Scientist: The target is barstar, the barnase inhibitor, from Bacteroidales, possibly a single domain of the protein.

Target sequence: MKTGEFYFIDNISEIESENNLYVVKLNNNYTTEEELLNEYYLLLQLPLYFGFNWDALYDCLKDFHWIKQKDIIIYHERLPQLEKNDLRIYLEILHDTVIHWRKYEEHNFNVYFNLKDYSTAQQVIG

Starting nanobody sequence: QVQLQESGGGLVQAGGSLRLSCAASGRTDDITVEGWFRQAPGKEREFVAAVFVNDGRTYNADSVKGRFTISRDNAKNTVSLQMNSLKPEDTAVYYCAAVTTDRRSNIIEAYWGQGTQVTVSS

In silico complex, binder last:
């Protein structure tokens, strides 16, 4: 299922696998910006000088020059349990990153959420 | 699924040394990167060091360069952090982390240990 710029699926196996695919699974409930950003740092091999804030995350997601795979997918097992304003900022960053990569050929970038979180995600984006 | 267990933490005098170990169990064949993070009271968790399983490349944070050495024993699925010339500012809970890459699906996941306390006294 696709709604707006995001996909909502029951199971990560619904994501089709290709030889040139980089799929990041965020599989824990994150309650702080710090927890989520540390996960991104590890999973996306972000630069050592990464600033650990939302602006720094957005800059890195628009770059990806260190990732070889053309297709980059972020899958959320569950929606992060951030404070509502932080969750809105996070979802806006992801949305803008999806739109950003439509303009460039180096990567395809797509974001997936679990169907269990569809209603909550829609309320935040609203 | 991967479980990580840290050991080797404790109390040490400034200038001293400790060796941390992290044992991995479960689907360990999928591990592609292992590393250490630390978190001091009231501060953000920060990267310390990482090692790539395939080729043994390592990365260290600037704050620990020359003092800490990460190494991996592939046969035992154990990663170690040798910490020398310890300073009071190295006091933190040290967390082991692992990244897995599923060969069939290419899904990348992170796993974390529960942490081990390192205290460096003056």
């Amino acid at each position: 299922m696709k709604t707006g710029e995001f996909y909502f699926i029951d199971n990560i196996s619904e994501i089709e696998s290709e030889n040139n695919l980089y799929v990041v699974k965020l599989n824990n409930n994150y309650t702080t910006e710090e927890e989520l950003l540390n996960e991104y740092y590890l999973l996306l091999q972000l630069p050592l000088y990464f600033g650990f804030n939302w602006d720094a995350l957005y800059d890195c997601l628009k770059d990806f020059h260190w990732i070889k795979q053309k297709d980059i997918i972020i899958y959320h097992e569950r929606l992060p349990q951030l404070e509502k304003n932080d969750l809105r900022i996070y979802l806006e960053i992801l949305h803008d990153t999806v739109i950003h990569w439509r303009k460039y050929e180096e990567h395809n970038f797509n974001v997936y959420f679990n169907l269990k979180d569809y209603s909550t995600a829609q309320q935040v984006i609203g | 699924q991967v479980q990580l267990q840290e050991s080797g933490g404790g109390l040490v005098q400034a200038g001293g040394s400790l060796r941390l170990s992290c044992a991995a169990s479960g689907r360990t064949d999928d591990i592609t990167v292992e590393g250490w993070f630390r978190q001091a009271p009231g501060k953000e968790r920060e990267f310390v060091a990482a090692v790539f399983v395939n080729d043994g490349r390592t990365y260290n944070a600037d704050s620990v360069k020359g003092r800490f050495t990460i190494s991996r024993d592939n046969a035992k699925n154990t990663v170690s952090l040798q910490m020398n010339s310890l300073k009071p500012e190295d006091t933190a809970v040290y967390y082991c982390a692992a990244v897995t890459t599923d060969r069939r699906s290419n899904i990348i996941e992170a796993y974390w240990g529960q942490g081990t306390q390192v205290t460096v006294s003056s």

Colleague: All structures and binding effects here are model predictions, and experiments might show something different.

Scientist: Numbering each chain sequentially, the first step is Ile107Leu in the binder's CDR3. How does it fare?

Colleague: It ranks lower than the starting design, which remains our template, the best design so far. Ile107 rests against the target's helical Ile12 and strand residues Val23 and Lys25. The leucine version has no reliable pose. Leucine is just as hydrophobic but branches farther from the backbone, so shape probably matters here.

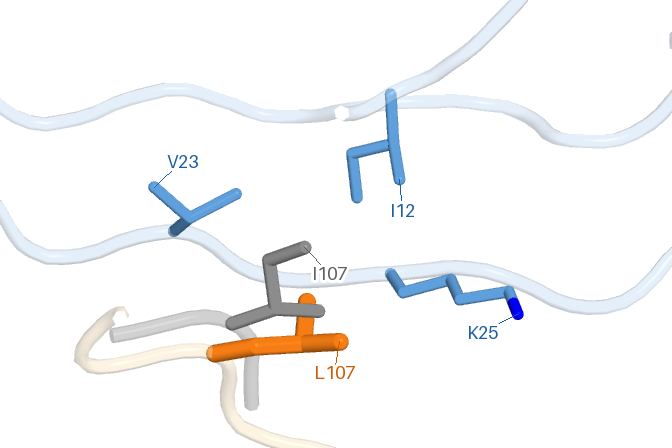
Ile107Leu beside the target's Ile12, Val23 and Lys25, with the old side chain gray, the new one orange and target residues blue. In every panel, a dashed line is a polar contact in that particular model; only those that persist from model to model count as bonds in the text.

Scientist: What about its neighbor, with Ile108Asp?

Colleague: That is predicted to bind worse, and we keep isoleucine. Ile108 lies against the target's Tyr22 and Val23, and its backbone hydrogen-bonds with those of Val23 and Lys25, like an added strand. With aspartate, the binder cannot be placed confidently. A short, negative side chain may suit that strand pairing poorly.

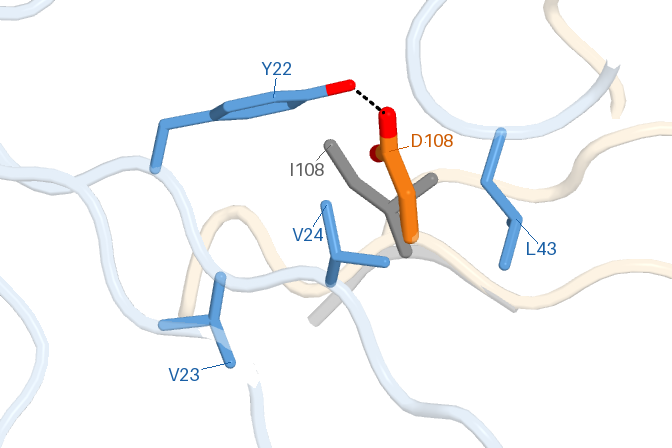
Ile108Asp with the target's Tyr22, Val23, Val24 and Leu43.

Scientist: And Glu109Asp, one position further along CDR3?

Colleague: It is inferior by the score, so the template stands. Glu109 lies along the target's Lys25, forms a salt bridge with it and hydrogen-bonds to Asn27. Aspartate has the same charge on a shorter arm, but its pose is too uncertain to show which contacts survive.

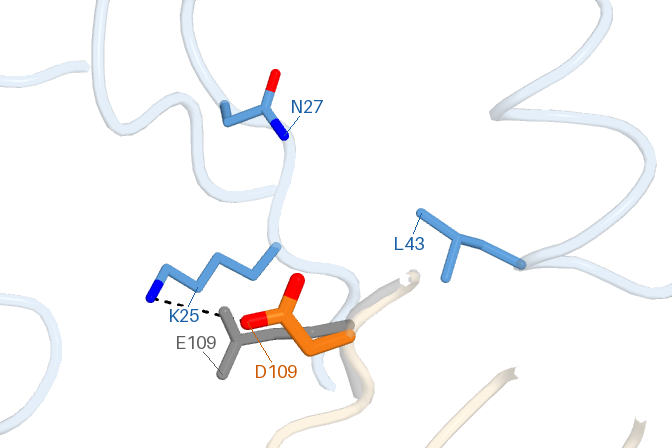
Glu109Asp with the target's Lys25, Asn27 and Leu43.

Scientist: What does Arg57Thr do in CDR2?

Colleague: This one ranks higher and becomes the template. Neither arginine nor threonine touches the target consistently at this stage, so the contacts don't explain the gain.

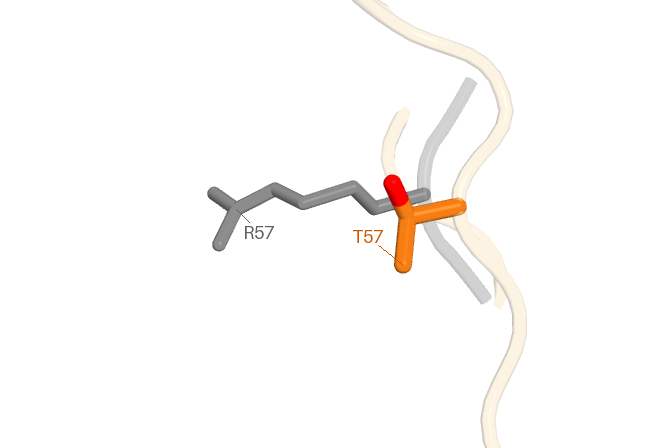
Arg57Thr, with no target residue near enough to be drawn.

Scientist: Back in CDR3, how does Asn106Pro compare?

Colleague: It is predicted to bind worse than the new template and is dropped. Asn106 only grazes the target's Leu21 and Val23. Proline settles against both and adds a backbone hydrogen bond with Val23, while the binder's Glu109 loses its bond to Asn27. A rigid ring may disturb the rest of the loop, offsetting its local gains.

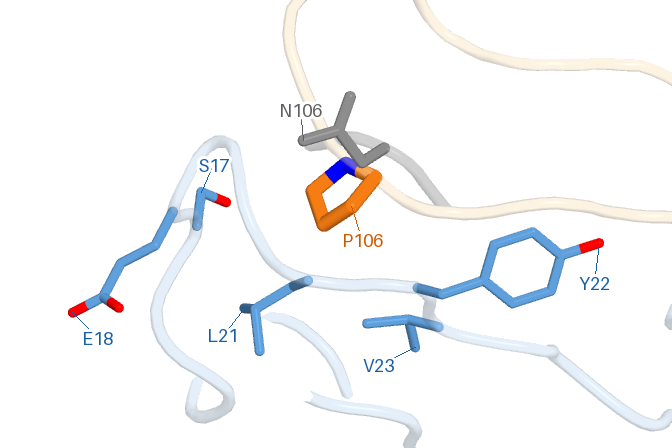
Asn106Pro with the target's Ser17, Glu18, Leu21, Tyr22 and Val23.

Scientist: And Asn106Leu at the same position?

Colleague: Leucine also ranks lower, so asparagine stays. Where asparagine brushes the target's Leu21 and Val23, leucine brushes only Val23. It seems to add hydrophobic surface without finding anywhere to bury it.

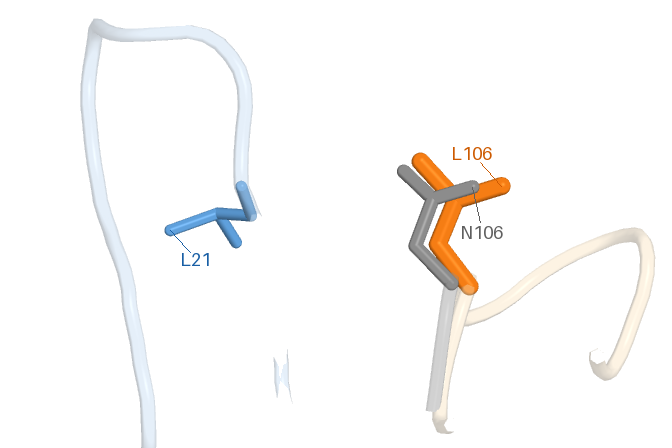
Asn106Leu with the target's Leu21.

Scientist: Next comes a pair in CDR3, Glu109Gln/Ala110Arg. What happens?

Colleague: The pair is far inferior by the score, and neither change is kept. In the template, Glu109 engages the target's Lys25 and Asn27, and little Ala110 sits against Leu43. The variant has no dependable pose. Glutamine removes the charge that pairs with Lys25, and arginine puts bulk and positive charge beside a hydrophobic residue. Either could be responsible.

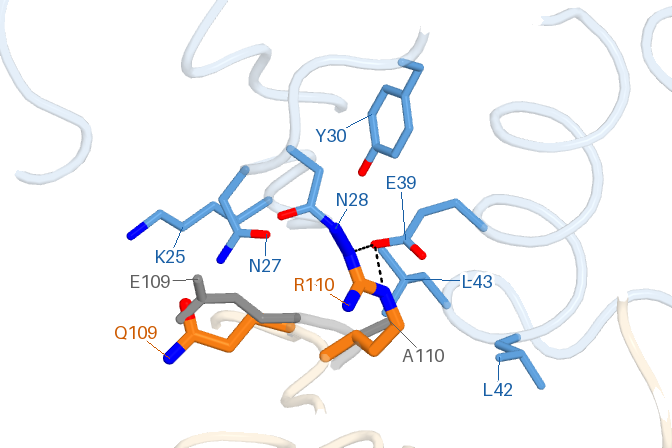
Glu109Gln/Ala110Arg with target residues including Lys25, Asn27, Glu39, Leu42 and Leu43.

Scientist: How about Ile107Met?

Colleague: It is predicted to bind much worse, leaving the template as it is. Isoleucine's contacts with the target's Ile12, Val23 and Lys25 give way to an uncertain pose. Methionine is flexible and unbranched. Taken with leucine, this suggests that the site favors isoleucine's compact shape, with its branch close to the backbone.

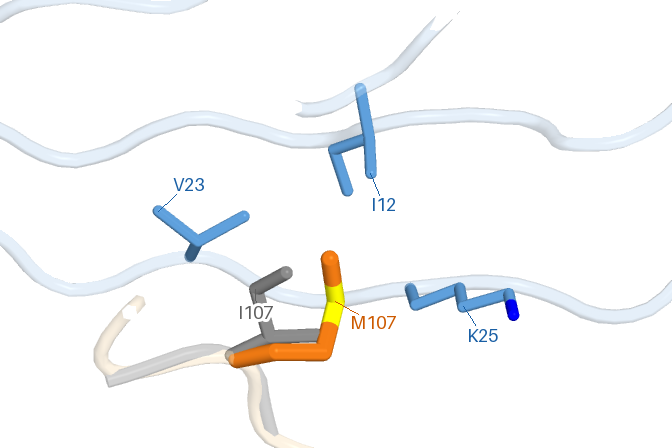
Ile107Met with the target's Ile12, Val23 and Lys25.

Scientist: Moving to CDR1, what comes of Val33Arg?

Colleague: It is superior by the score and joins Thr57 in the template. Val33 makes no lasting contact, whereas arginine reaches Gln45, in the target loop just after the helix bearing Leu42 and Leu43. The longer side chain probably helps by spanning a gap that valine cannot.

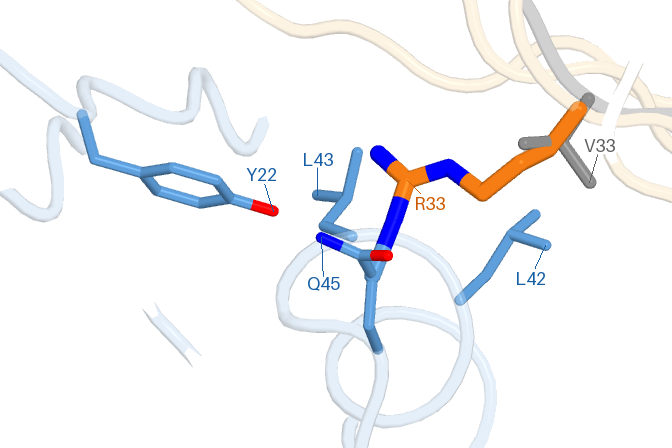
Val33Arg with the target's Tyr22, Leu42, Leu43 and Gln45.

Scientist: What does Glu109Asp do on this template?

Colleague: It ranks far lower, and glutamate stays. This time there is a pose to inspect, and aspartate keeps the packing and salt bridge with the target's Lys25, along with the hydrogen bond to Asn27. However, the binder's Ile108 loses contact with Val24. The shorter side chain may tug the loop out of position to reach its partners, though that small difference hardly explains so large a drop.

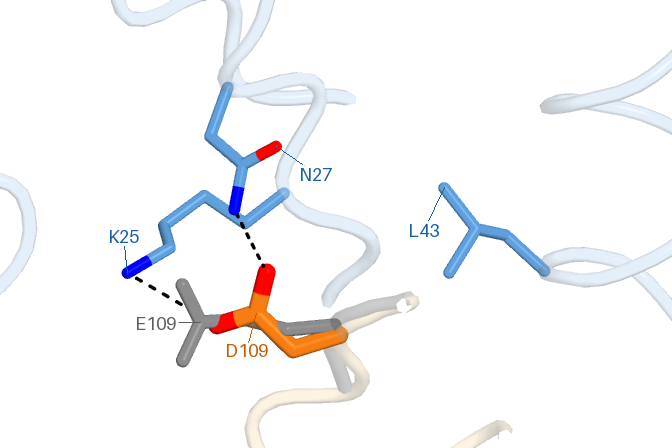
Glu109Asp with the target's Lys25, Asn27 and Leu43.

Scientist: Then Phe52Ser/Ile108Arg, which spans CDR2 and CDR3?

Colleague: Together they are predicted to bind better, and both enter the template. Phe52 lies against the target's Gln45, a contact serine gives up. Arg108 keeps the backbone bonds to Val23 and Lys25 and the packing on Tyr22, but loses Val24. Meanwhile the binder's Val99 gains Leu43, Ile107 gains Val23, and Ala110 loses Leu42. Arginine's long aliphatic stem can plausibly stand in for isoleucine against the tyrosine ring, but neither change can be credited alone.

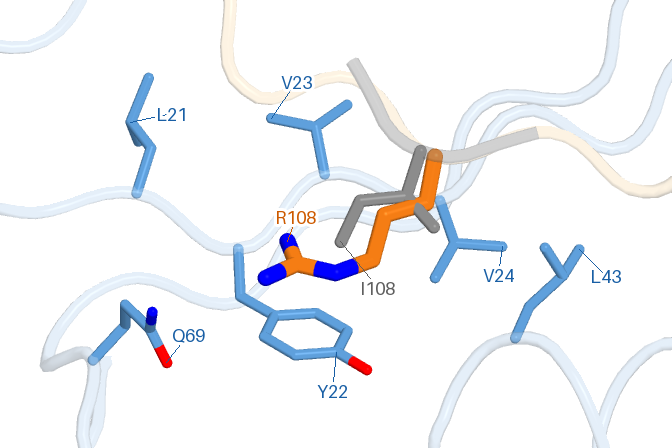
Ile108Arg, from the Phe52Ser/Ile108Arg step, with target residues including Tyr22, Val23, Val24 and Gln69.

Scientist: What follows from Arg108Asp/Glu109Gln in CDR3?

Colleague: That pair is predicted to bind far worse and is discarded. Asp108 retains arginine's backbone pairing and its contact with the target's Tyr22, even adding a hydrogen bond to that tyrosine. Gln109 still touches Lys25 and Asn27, but its link to Lys25 is a neutral hydrogen bond instead of a salt bridge. Elsewhere, the binder's Arg33 moves its hydrogen bond from the backbone of Leu42 to that of Leu43, and the framework gains contacts with Glu34 and Asn38. The lost charge pair is a plausible cause, though Asp108 also ranked lower on its own.

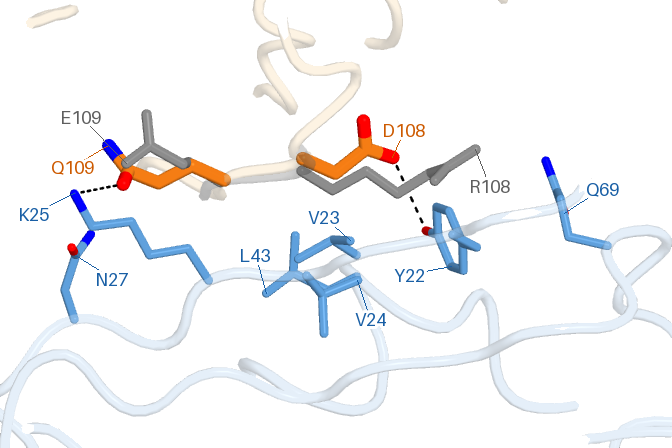
Arg108Asp/Glu109Gln with target residues including Tyr22, Val23, Lys25 and Asn27.

Scientist: How does Asn106Pro fare with the template as it now stands?

Colleague: It is again inferior by the score, so Asn106 remains. As before, proline turns a glancing contact with the target's Leu21 and Val23 into packing and a backbone bond to Val23. Farther away, the binder's Arg33 shifts toward Tyr41 and Leu46, Glu44 gains Thr32, Arg45 loses its packing on Glu34, and Phe47 loses Leu48. These exchanges give no clear cause, but a closer fit at 106 evidently need not improve the whole design.

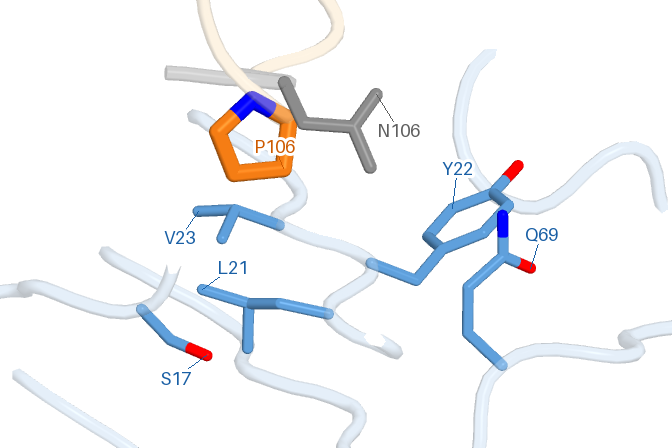
Asn106Pro with the target's Ser17, Leu21, Tyr22, Val23 and Gln69.

Scientist: And the larger CDR3 side chains of Val99Leu/Ile107Phe?

Colleague: They rank much lower, and neither is carried forward. Leu99 keeps valine's contacts with the target's Leu42 and Leu43 and adds Gln45. Phe107 keeps Ile12 and Val23 but trades Lys25 for Ile15. A few other CDR3 contacts appear, while the binder's Arg33 and Phe37 lose their links to Leu42, and Arg45 its packing on Glu34. Extra bulk may shift the binder on the helix. The other results at 107 make phenylalanine a suspect, but this step doesn't separate the two changes.

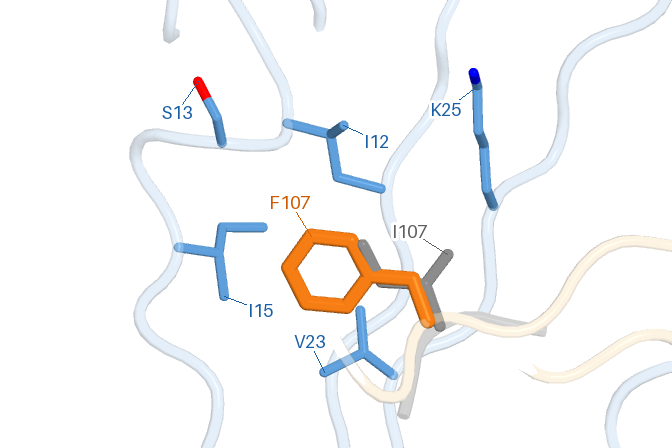
Ile107Phe, from the Val99Leu/Ile107Phe step, with the target's Ile12, Ser13, Ile15, Val23 and Lys25.

Scientist: What about Val99Ser by itself?

Colleague: It ranks about level with the template, which keeps valine. Val99 covers the target's Leu42 and Leu43. Serine gives up Leu43, still touches Leu42 and hydrogen-bonds to its backbone. The binder's Thr32 gains a bond to Gln45, Arg33 swaps its bond to Leu42 for packing on Tyr41 and Leu42, and Phe37 and Arg45 lose some packing. New polar contacts may roughly repay the lost hydrophobic ones.

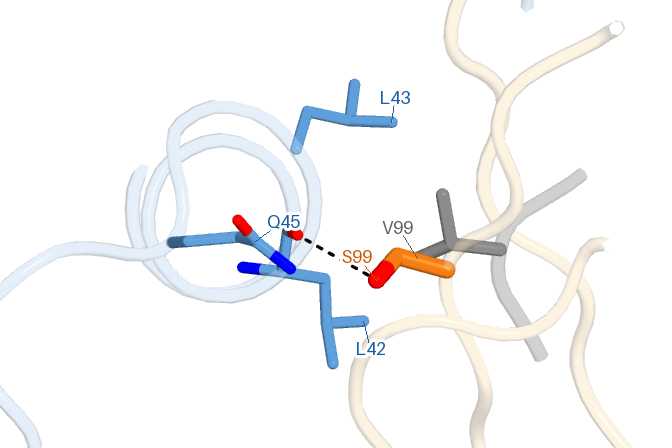
Val99Ser with the target's Leu42, Leu43 and Gln45.

Scientist: How does Ile31Thr in CDR1 turn out?

Colleague: It is predicted to bind better, and we adopt it as the template. Neither side chain has a persistent contact with the target. Nearby, the binder's Arg33 now packs against Leu42 and bonds to the backbone of Leu46 instead of Leu42. Glu44 gains a hydrogen bond to the target's Thr32, while Arg45 and Phe47 lose packing on Glu34 and Leu48. Any benefit is presumably indirect, and similar shifts accompany Asn106Pro, so the contacts don't settle the reason.

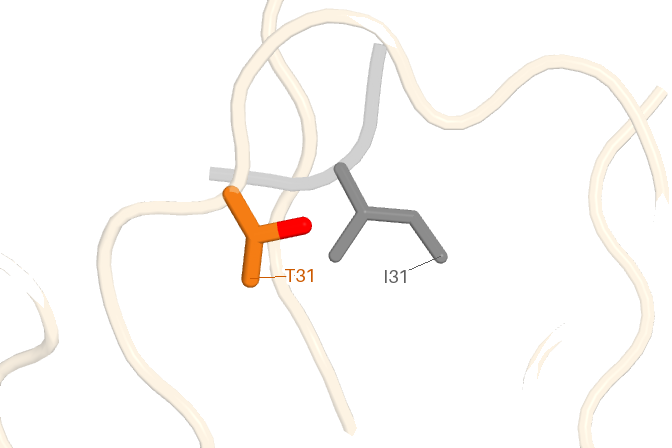
Ile31Thr, with no target residue close enough to appear.

Scientist: Returning to CDR2, what about Thr57Ile?

Colleague: The two are roughly equal by the score, and threonine stays. In this template Thr57 does touch the target's Leu48, and isoleucine does the same. Both branch close to the backbone, and the extra hydrophobicity apparently adds little.

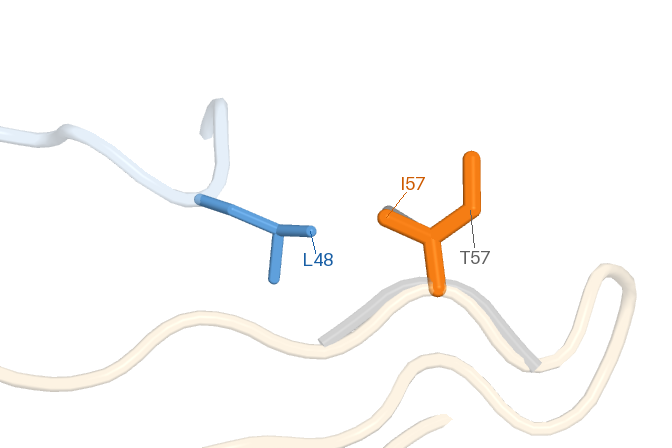
Thr57Ile with the target's Leu48.

Scientist: And Arg33Leu in CDR1?

Colleague: Leucine ranks lower, so arginine is retained. Arg33 hydrogen-bonds to the backbones of the target's Tyr41 and Leu46 and lies against Tyr41, Leu42 and Gln45. Leucine merely skims Leu42. The binder's Glu44 and Arg45 also lose links to Thr32 and Asn38, although Phe47, Asn106 and Glu109 pick up contacts. Like valine, leucine probably lacks the reach and the hydrogen-bond donors this spot favors.

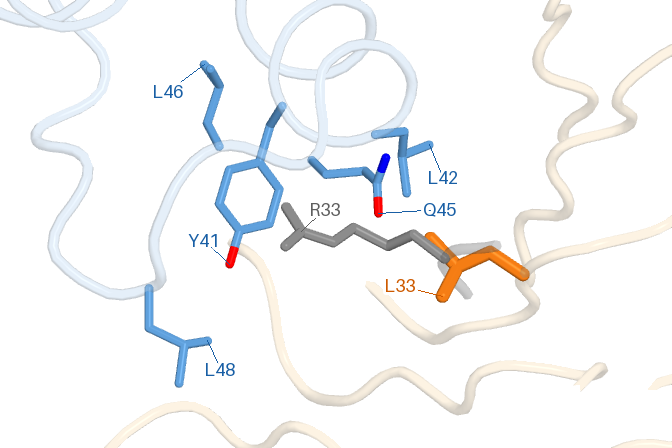
Arg33Leu with the target's Tyr41, Leu42, Gln45, Leu46 and Leu48.

Scientist: Which design is best overall?

Colleague: The one carrying Ile31Thr/Val33Arg/Phe52Ser/Arg57Thr/Ile108Arg. It ranks far higher than the start, and its interface is predicted with confidence.

Final sequence: QVQLQESGGGLVQAGGSLRLSCAASGRTDDTTREGWFRQAPGKEREFVAAVSVNDGTTYNADSVKGRFTISRDNAKNTVSLQMNSLKPEDTAVYYCAAVTTDRRSNIREAYWGQGTQVTVSS

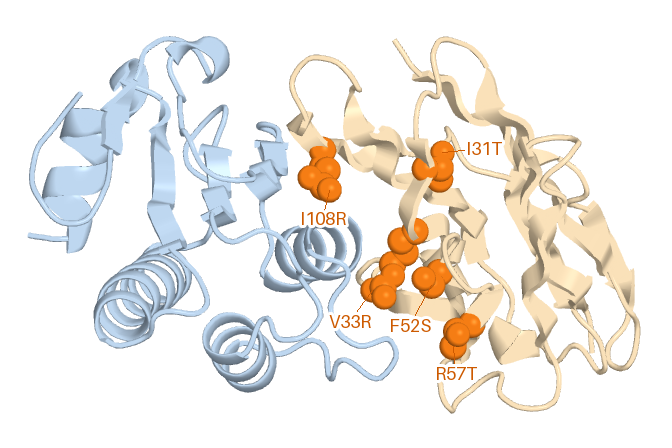
The final complex, with the target pale blue, the binder pale orange and side chains that differ from the start as orange spheres.

Scientist: So what does this target want from a binder?

Colleague: The predictions favor a CDR3 that pairs backbone to backbone with the target's strand at Val23 and Lys25. Along it, they favor isoleucine at 107 against Ile12 and Val23, a side chain at 108 that can lie on Tyr22, such as arginine or isoleucine, and glutamate at 109 for the salt bridge with Lys25.

They also favor hydrophobic cover for the target's helix around Tyr41, Leu42 and Leu43. That comes from the binder's Ala50, Ala97, Val99 and Ala110 and the framework's Phe37, Phe47 and Trp112, most of which were never varied. Arginine at 33 adds hydrogen bonds to the backbone near the helix's end, while Thr57 and Tyr59 meet Leu48. Threonine is preferred to isoleucine at 31 for unclear reasons, and there is some latitude for serine at 99 or isoleucine at 57.

The predictions argue against leucine or methionine at 107, aspartate at 108 or 109, proline or leucine at 106, and shorter hydrophobic residues at 33. They also disfavor the pairs that neutralize 109 or enlarge 99 and 107 together, even where those add contacts.